A phenylalanine in a loop, next to a proline, marked one edge of the site on this sensor histidine kinase from Melissococcus plutonius. Most of the rest was helical surface.

Target: MLNKANKLNVMINELFEMTRFDHYQITLSKQPINLSVMVHQLFYEFKPVLKEGQSFSLDIQKDLVIVSDLTLMERILDNIVKNAINYGLPNSNISFHLEKNRENKIILAISNTCLPINHEQLQHVFEPFYRIDESRSSHDGGTGLGLYITKNFVEKLGGSITFQYEDNRANVQILFPQ

Starting design, a 71-residue minibinder: SKRRRRARRKIEKAFQELQKDVEEELEEVPKNPPEDEKEREKALDKFDKDVEKEALKFLKLLERIRRELNQ

Predicted structure:
Amino acid sequence: MLNKANKLNVMINELFEMTRFDHYQITLSKQPINLSVMVHQLFYEFKPVLKEGQSFSLDIQKDLVIVSDLTLMERILDNIVKNAINYGLPNSNISFHLEKNRENKIILAISNTCLPINHEQLQHVFEPFYRIDESRSSHDGGTGLGLYITKNFVEKLGGSITFQYEDNRANVQILFPQ
Amino acid sequence: SKRRRRARRKIEKAFQELQKDVEEELEEVPKNPPEDEKEREKALDKFDKDVEKEALKFLKLLERIRRELNQ
């Protein structure tokens, strides 16, 4: 019961957060963001909470600047890194890629080694409350809202998000236009 | 704007109703839980599903309000 109440509180706070950003839909607080610096700082902050033997490999284009909402961007990045760590296997590498392509679009991708994900599961990963491994996710405190919220925030910033699985690796890719 | 303030009030009321419904679901958890482990697991699973059902109603309302504001 106590664990159920705590998980419920986390879920309610996540839903409340979504209502707050809906109030600010037209009033995004856009500013220049050095995304490269932000990502490096974020990974530094997450290093202490890696699982045993997990490591980061970062391939980050230098001094990549985007004009966007700082708060939403921080929440997006925070969510995808947490997801990669939580679903990532121990003794495995988490890789992160950040670049601006020839079309002047920003590509951001994170990959982790994980348990097998079949095609039917991939169809549902962005649905609210969906968990790839239902028994594991229920017991480790996950609400199943993380990717749903992340997709909502990414789309609010004008971007798109995809989830792919191949060769024991999950890959979350986010594309921001300019 | 007048439309945004109306939408905000709708969202706030819906969120308060969600909190109330979830609290009622928590209070409805059996006072005398089944002694059988499988029956206890079913009851907890039902609680989780009922809470998620209420949250999905709320999320659908948010999506509807968002679409109306963009028209």

All structures and changes in binding described here were predicted, and none was measured. The binder's first helix lay along target residues from Leu8 to Ile26, while its second ran from target Lys4 past Phe129 to Asp22. Each mutant was made from the baseline, the best binder so far, and compared with it.

The first mutant changed lysine 49 to leucine and phenylalanine 58 to valine. Lys49 had no lasting target contact, while Phe58 rested on target Thr19. The pair was a predicted loss for binding. No reliable pose emerged, so neither edit could be singled out.

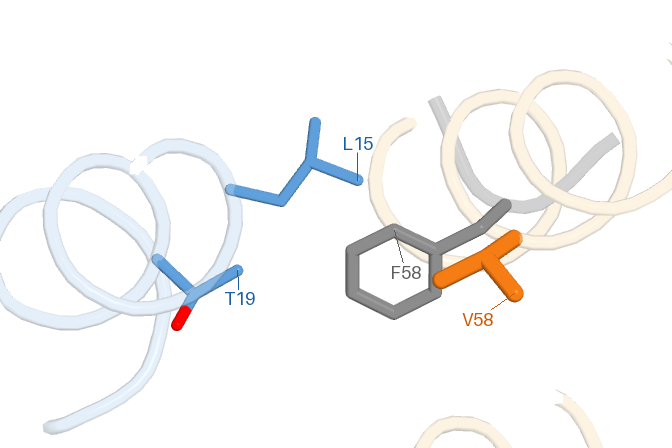
Phenylalanine 58 to valine near target Leu15 and Thr19, with the old side chain gray, the new one orange and target residues blue. The close-ups each come from a single predicted structure, whose polar contacts are dashed; the text follows the consensus of the predictions, so the two can differ.

The binder was altered by arginine 8 to glutamine and phenylalanine 15 to valine, at positions touching target His23 and target Leu15 and Phe16, respectively. Its modelled grip loosened. The pose was again uncertain. Valine may have covered the hydrophobic patch too poorly, but that edit was not tested alone.

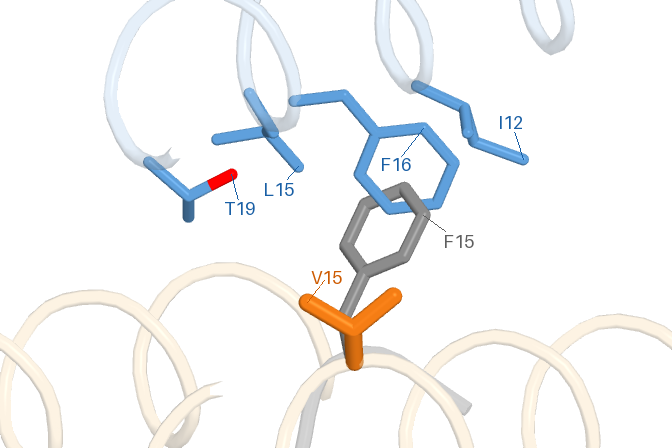
Phenylalanine 15 to valine, with target Ile12, Leu15, Phe16 and Thr19.

Glutamate 17 to lysine, glutamine 19 to lysine and leucine 62 to arginine came together. Glu17 had no regular partner, Gln19 grazed target Ile12, and Leu62 grazed target Asp22. Predicted affinity rose, and this became the baseline. Lys17 stayed free and Lys19 packed against Ile12. Arg62 lay against target Met18 and Asp22, forming a salt bridge to Asp22 and a hydrogen bond to target Asn152. That charge pairing was a plausible cause, though the credit belonged to the set.

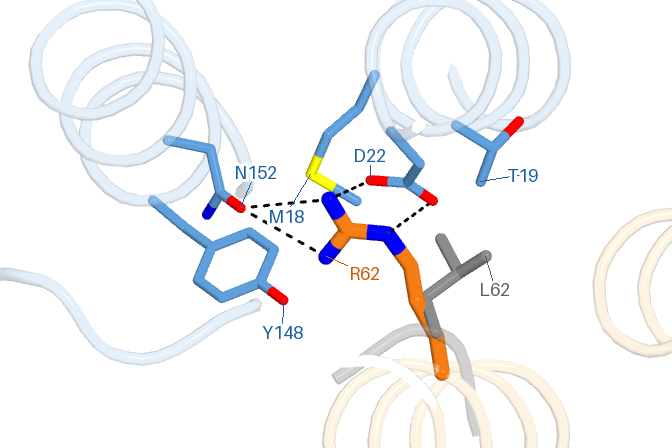
Leucine 62 to arginine, with target Met18, Thr19, Asp22, Tyr148 and Asn152.

Leucine 44 to glutamine replaced a side chain lying against target Lys4. The computed call for binding was flat, and the baseline stood. Gln44 also leaned on Lys4, but binder Asp48 lost its salt bridge to that lysine and binder Phe58 left target Thr19, apparently at little net cost.

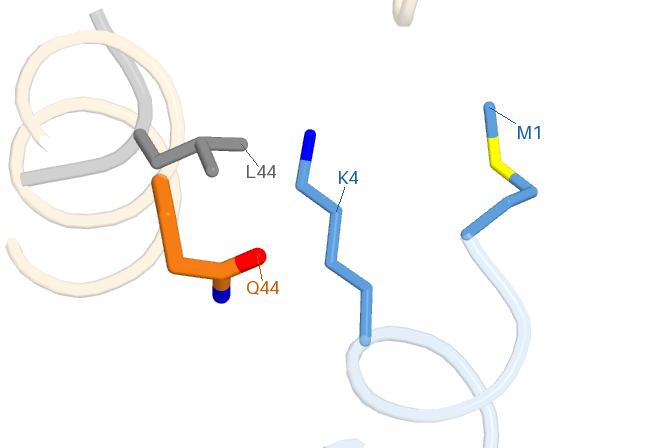
Leucine 44 to glutamine, with target Met1 and Lys4.

Leucine 44 to serine changed the same contact with target Lys4. For this binder, the edit helped predicted binding and was carried forward. Ser44 hydrogen-bonded to Lys4, and binder Phe47 now packed against the lysine, although binder Leu59 lost target Leu15. Since glutamine had not helped, small size and a well-placed hydroxyl probably mattered more than polarity alone.

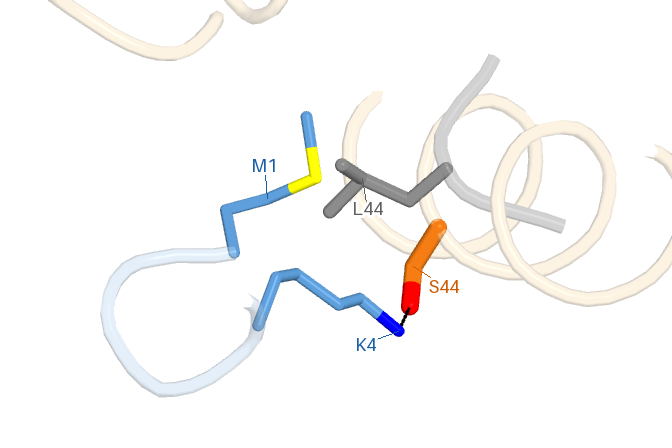
Leucine 44 to serine, with target Met1 and Lys4.

The next mutant combined arginine 4 to lysine, glutamate 12 to asparagine and glutamate 52 to alanine. Arg4 touched target Tyr24, Glu12 had no stable contact, and Glu52 lay on target Phe129. This variant was dropped, being predicted to bind worse. The new residues had the same partners as the old, so the contacts did not explain the loss.

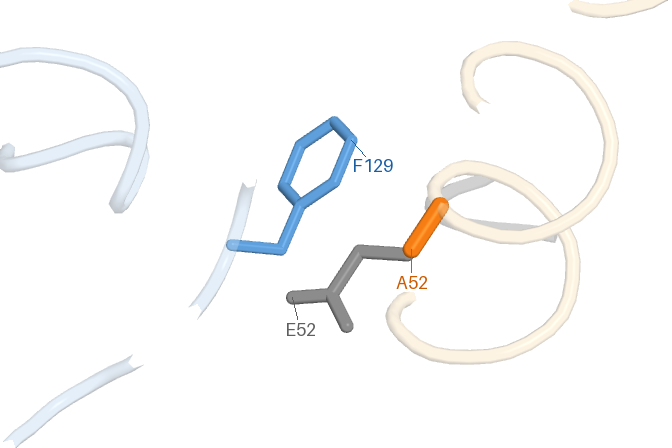
Glutamate 52 to alanine, with target Phe129.

Glutamate 52 to lysine, alone, reversed the charge beside target Phe129. It was a loss for computed binding. Lys52 still touched the ring. In the starting design Glu52 had formed a salt bridge with target Arg131, so a positive charge here may have been repelled.

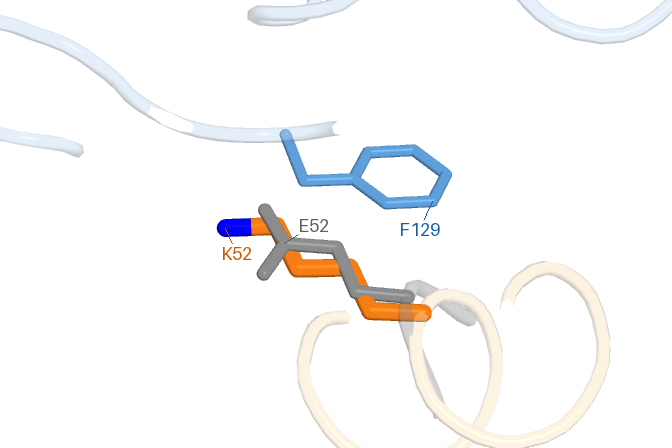
Glutamate 52 to lysine, with target Phe129.

The binder was next altered by isoleucine 11 to tyrosine, where it met target Thr19. Its predicted hold weakened. Tyr11 reached target Thr19, Asp22 and His23, and binder Arg8 gained a backbone hydrogen bond to His23. However, binder Lys19 left target Ile12 and binder Phe58 left Thr19, suggesting that the ring disturbed the fit nearby.

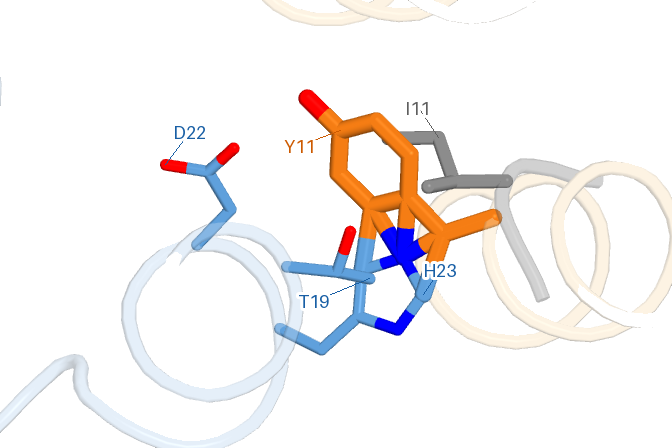
Isoleucine 11 to tyrosine, with target Thr19, Asp22 and His23.

Arginine 8 to lysine was paired with arginine 66 to leucine. Arg8 rested on target His23, and Arg66 had a salt bridge to target Asp22. Modelled affinity rose, and both edits entered the baseline. Lys8 kept His23, while Leu66 simply packed against Asp22. With Arg62 already serving that aspartate, a second arginine may have been surplus, especially as it had started out near target Lys156. The two edits were not separated.

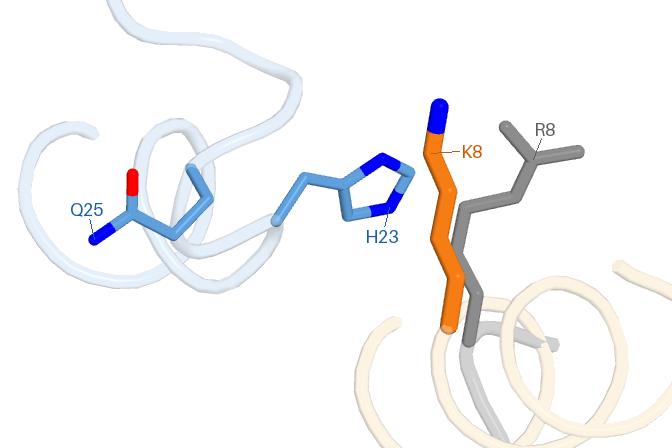
Arginine 8 to lysine, with target His23 and Gln25.

Leucine 59 to isoleucine reshaped a side chain set against target Pro128 and Tyr148. The prediction for binding was flat, so leucine stayed. Ile59 kept both partners and added target Leu15, while binder Ala55 met target Met11. The pocket seemed to accept either isomer.

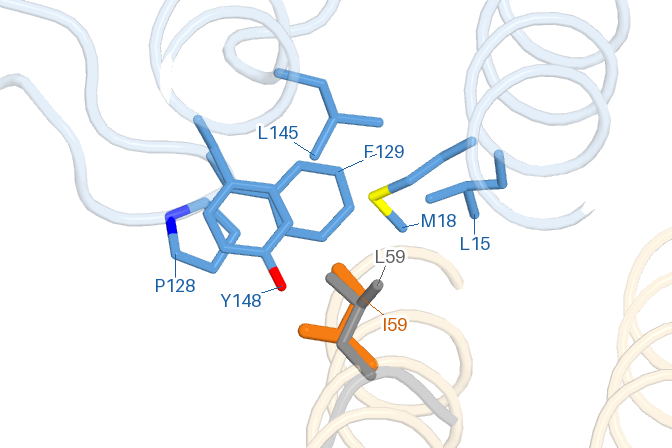
Leucine 59 to isoleucine, with target Leu15, Met18, Pro128, Phe129, Leu145 and Tyr148.

Another mutant carried lysine 19 to arginine, aspartate 45 to leucine and arginine 62 to leucine. Lys19 touched target Ile12, Asp45 had no firm contact, and Arg62 engaged target Met18, Asp22 and Asn152. The combination greatly hindered predicted binding. Arg19 and Leu45 found no lasting partner, and Leu62 only brushed Asp22. With position 66 now leucine, the aspartate had lost both salt bridges, a likely but unisolated cause.

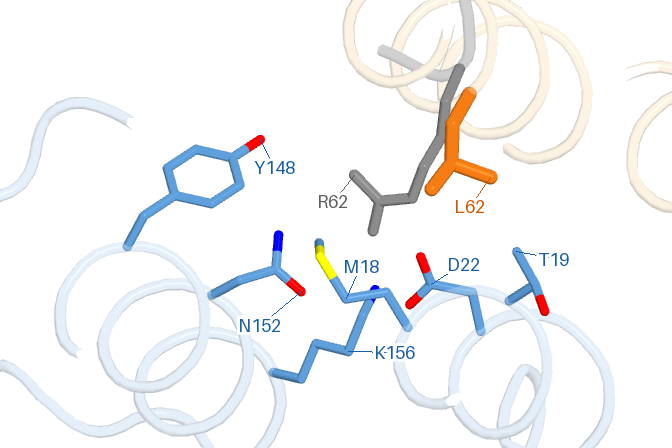
Arginine 62 to leucine, with target Met18, Thr19, Asp22, Tyr148, Asn152 and Lys156.

Phenylalanine 15 to tyrosine came with leucine 56 to phenylalanine. Phe15 covered target Ile12, Leu15 and Phe16, and Leu56 covered target Pro128 and Phe129. This variant was computed to bind far worse and was dropped. Tyr15 kept its partners, Phe56 lost Phe129, and binder Ala55 gained target Met11. Either a hydroxyl on a hydrophobic patch or extra bulk against the loop could have been responsible.

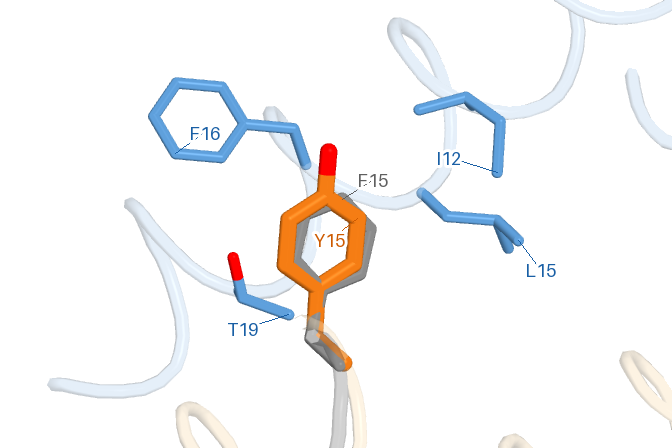
Phenylalanine 15 to tyrosine, with target Ile12, Leu15, Phe16 and Thr19.

Glutamate 52 to glutamine removed the charge next to target Phe129. It was binding-neutral in the prediction and was not kept. Gln52 still lay on the ring. The negative charge therefore seemed dispensable, even though a positive one had hurt.

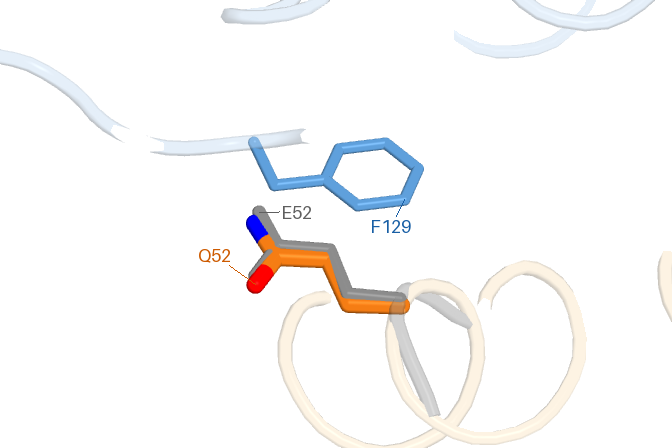
Glutamate 52 to glutamine, with target Phe129.

The binder was altered by phenylalanine 15 to isoleucine, over target Ile12, Leu15 and Phe16. Its modelled grip stayed much as it was, and so did the baseline. Ile15 lost Ile12, but binder Leu18 took up that contact, and binder Gln16 and Lys19 reached Phe16. Those neighbors may have made up for the missing ring.

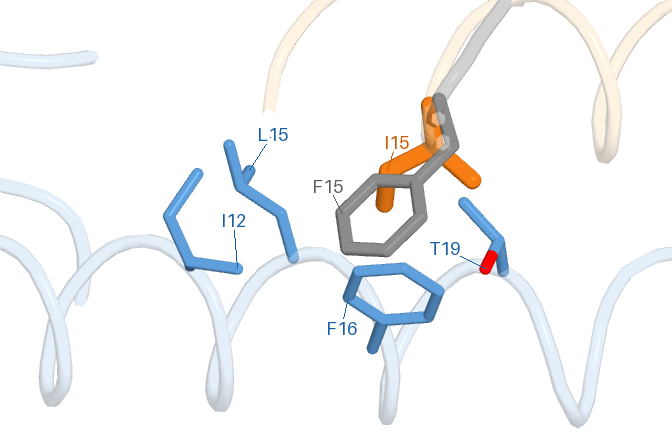
Phenylalanine 15 to isoleucine, with target Ile12, Leu15, Phe16 and Thr19.

Leucine 59 to phenylalanine enlarged the residue against target Pro128 and Tyr148. Predicted affinity fell steeply. Phe59 kept those partners and also touched target Leu15, Met18, Phe129 and Leu145. The added contacts probably reflected crowding in a pocket sized for leucine or isoleucine.

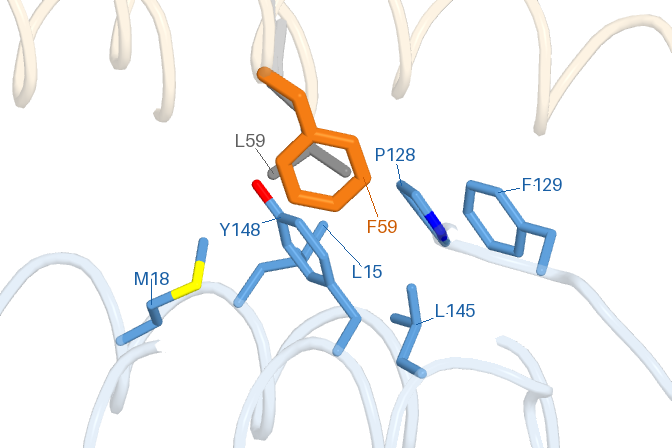
Leucine 59 to phenylalanine, with target Leu15, Met18, Pro128, Phe129, Leu145 and Tyr148.

Valine 51 to phenylalanine was combined with leucine 59 to phenylalanine. Val51 sat on target Leu8 and Met11, and Leu59 on target Pro128 and Tyr148. Computed binding was far down, with no dependable pose. Phe59 alone had already been very costly, so this said little about position 51.

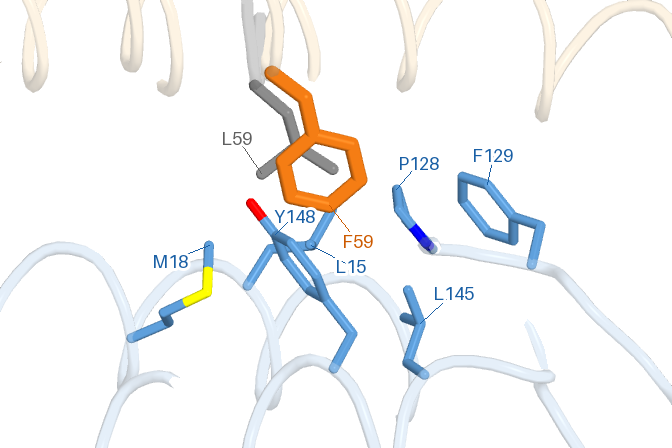
Leucine 59 to phenylalanine in the double mutant, with target Leu15, Met18, Pro128, Phe129, Leu145 and Tyr148.

Valine 29 to tyrosine changed a binder loop residue that touched target Met1. It helped predicted binding and became the baseline. Tyr29 spanned target Met1 and Lys4, while binder Leu18 gained target Ile12 and binder Ala55 gained target Met11. The edge of the site presumably had room for a ring, which could lie along both long side chains.

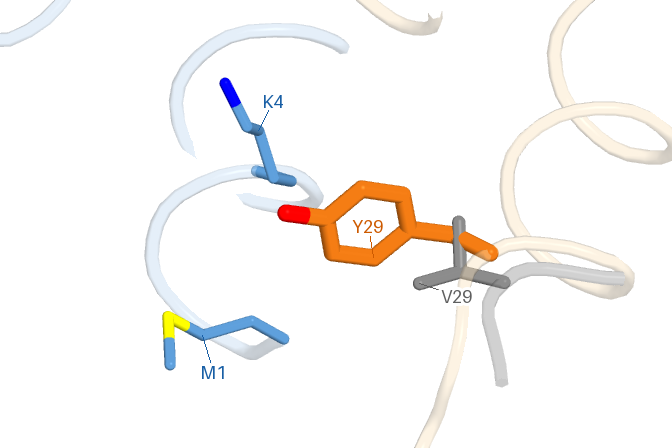
Valine 29 to tyrosine, with target Met1 and Lys4.

That mutant was the best overall, predicted to bind far better than the start and with a confident interface. It carried Lys8, Lys17, Lys19, Tyr29, Ser44, Arg62 and Leu66.

Final design: SKRRRRAKRKIEKAFQKLKKDVEEELEEYPKNPPEDEKEREKASDKFDKDVEKEALKFLKLRERILRELNQ

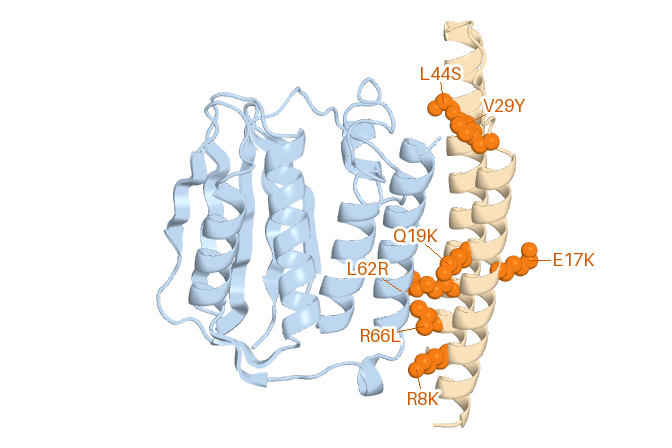
The final complex, with the target pale blue, the binder pale orange and side chains that differ from the start as orange spheres.

The predictions favored a snug hydrophobic middle: phenylalanine or isoleucine at binder position 15 over target Leu15 and Phe16, and leucine or isoleucine at 59 against target Pro128 and Tyr148. Binder Val51, Leu56 and Phe58 completed that surface, though none was varied alone. Around target Lys4, they favored a small hydrogen-bonding serine at 44 and a tyrosine at 29, alongside binder Phe47 and Asp48. At target Asp22, the preferred designs had arginine at 62 and leucine at 66, each introduced with other edits. Position 52, on target Phe129, accepted glutamate or glutamine. The clearest things to avoid were lysine at 52, tyrosine at 11 and, above all, phenylalanine at 59, as both rings touched more of the target yet lowered predicted binding.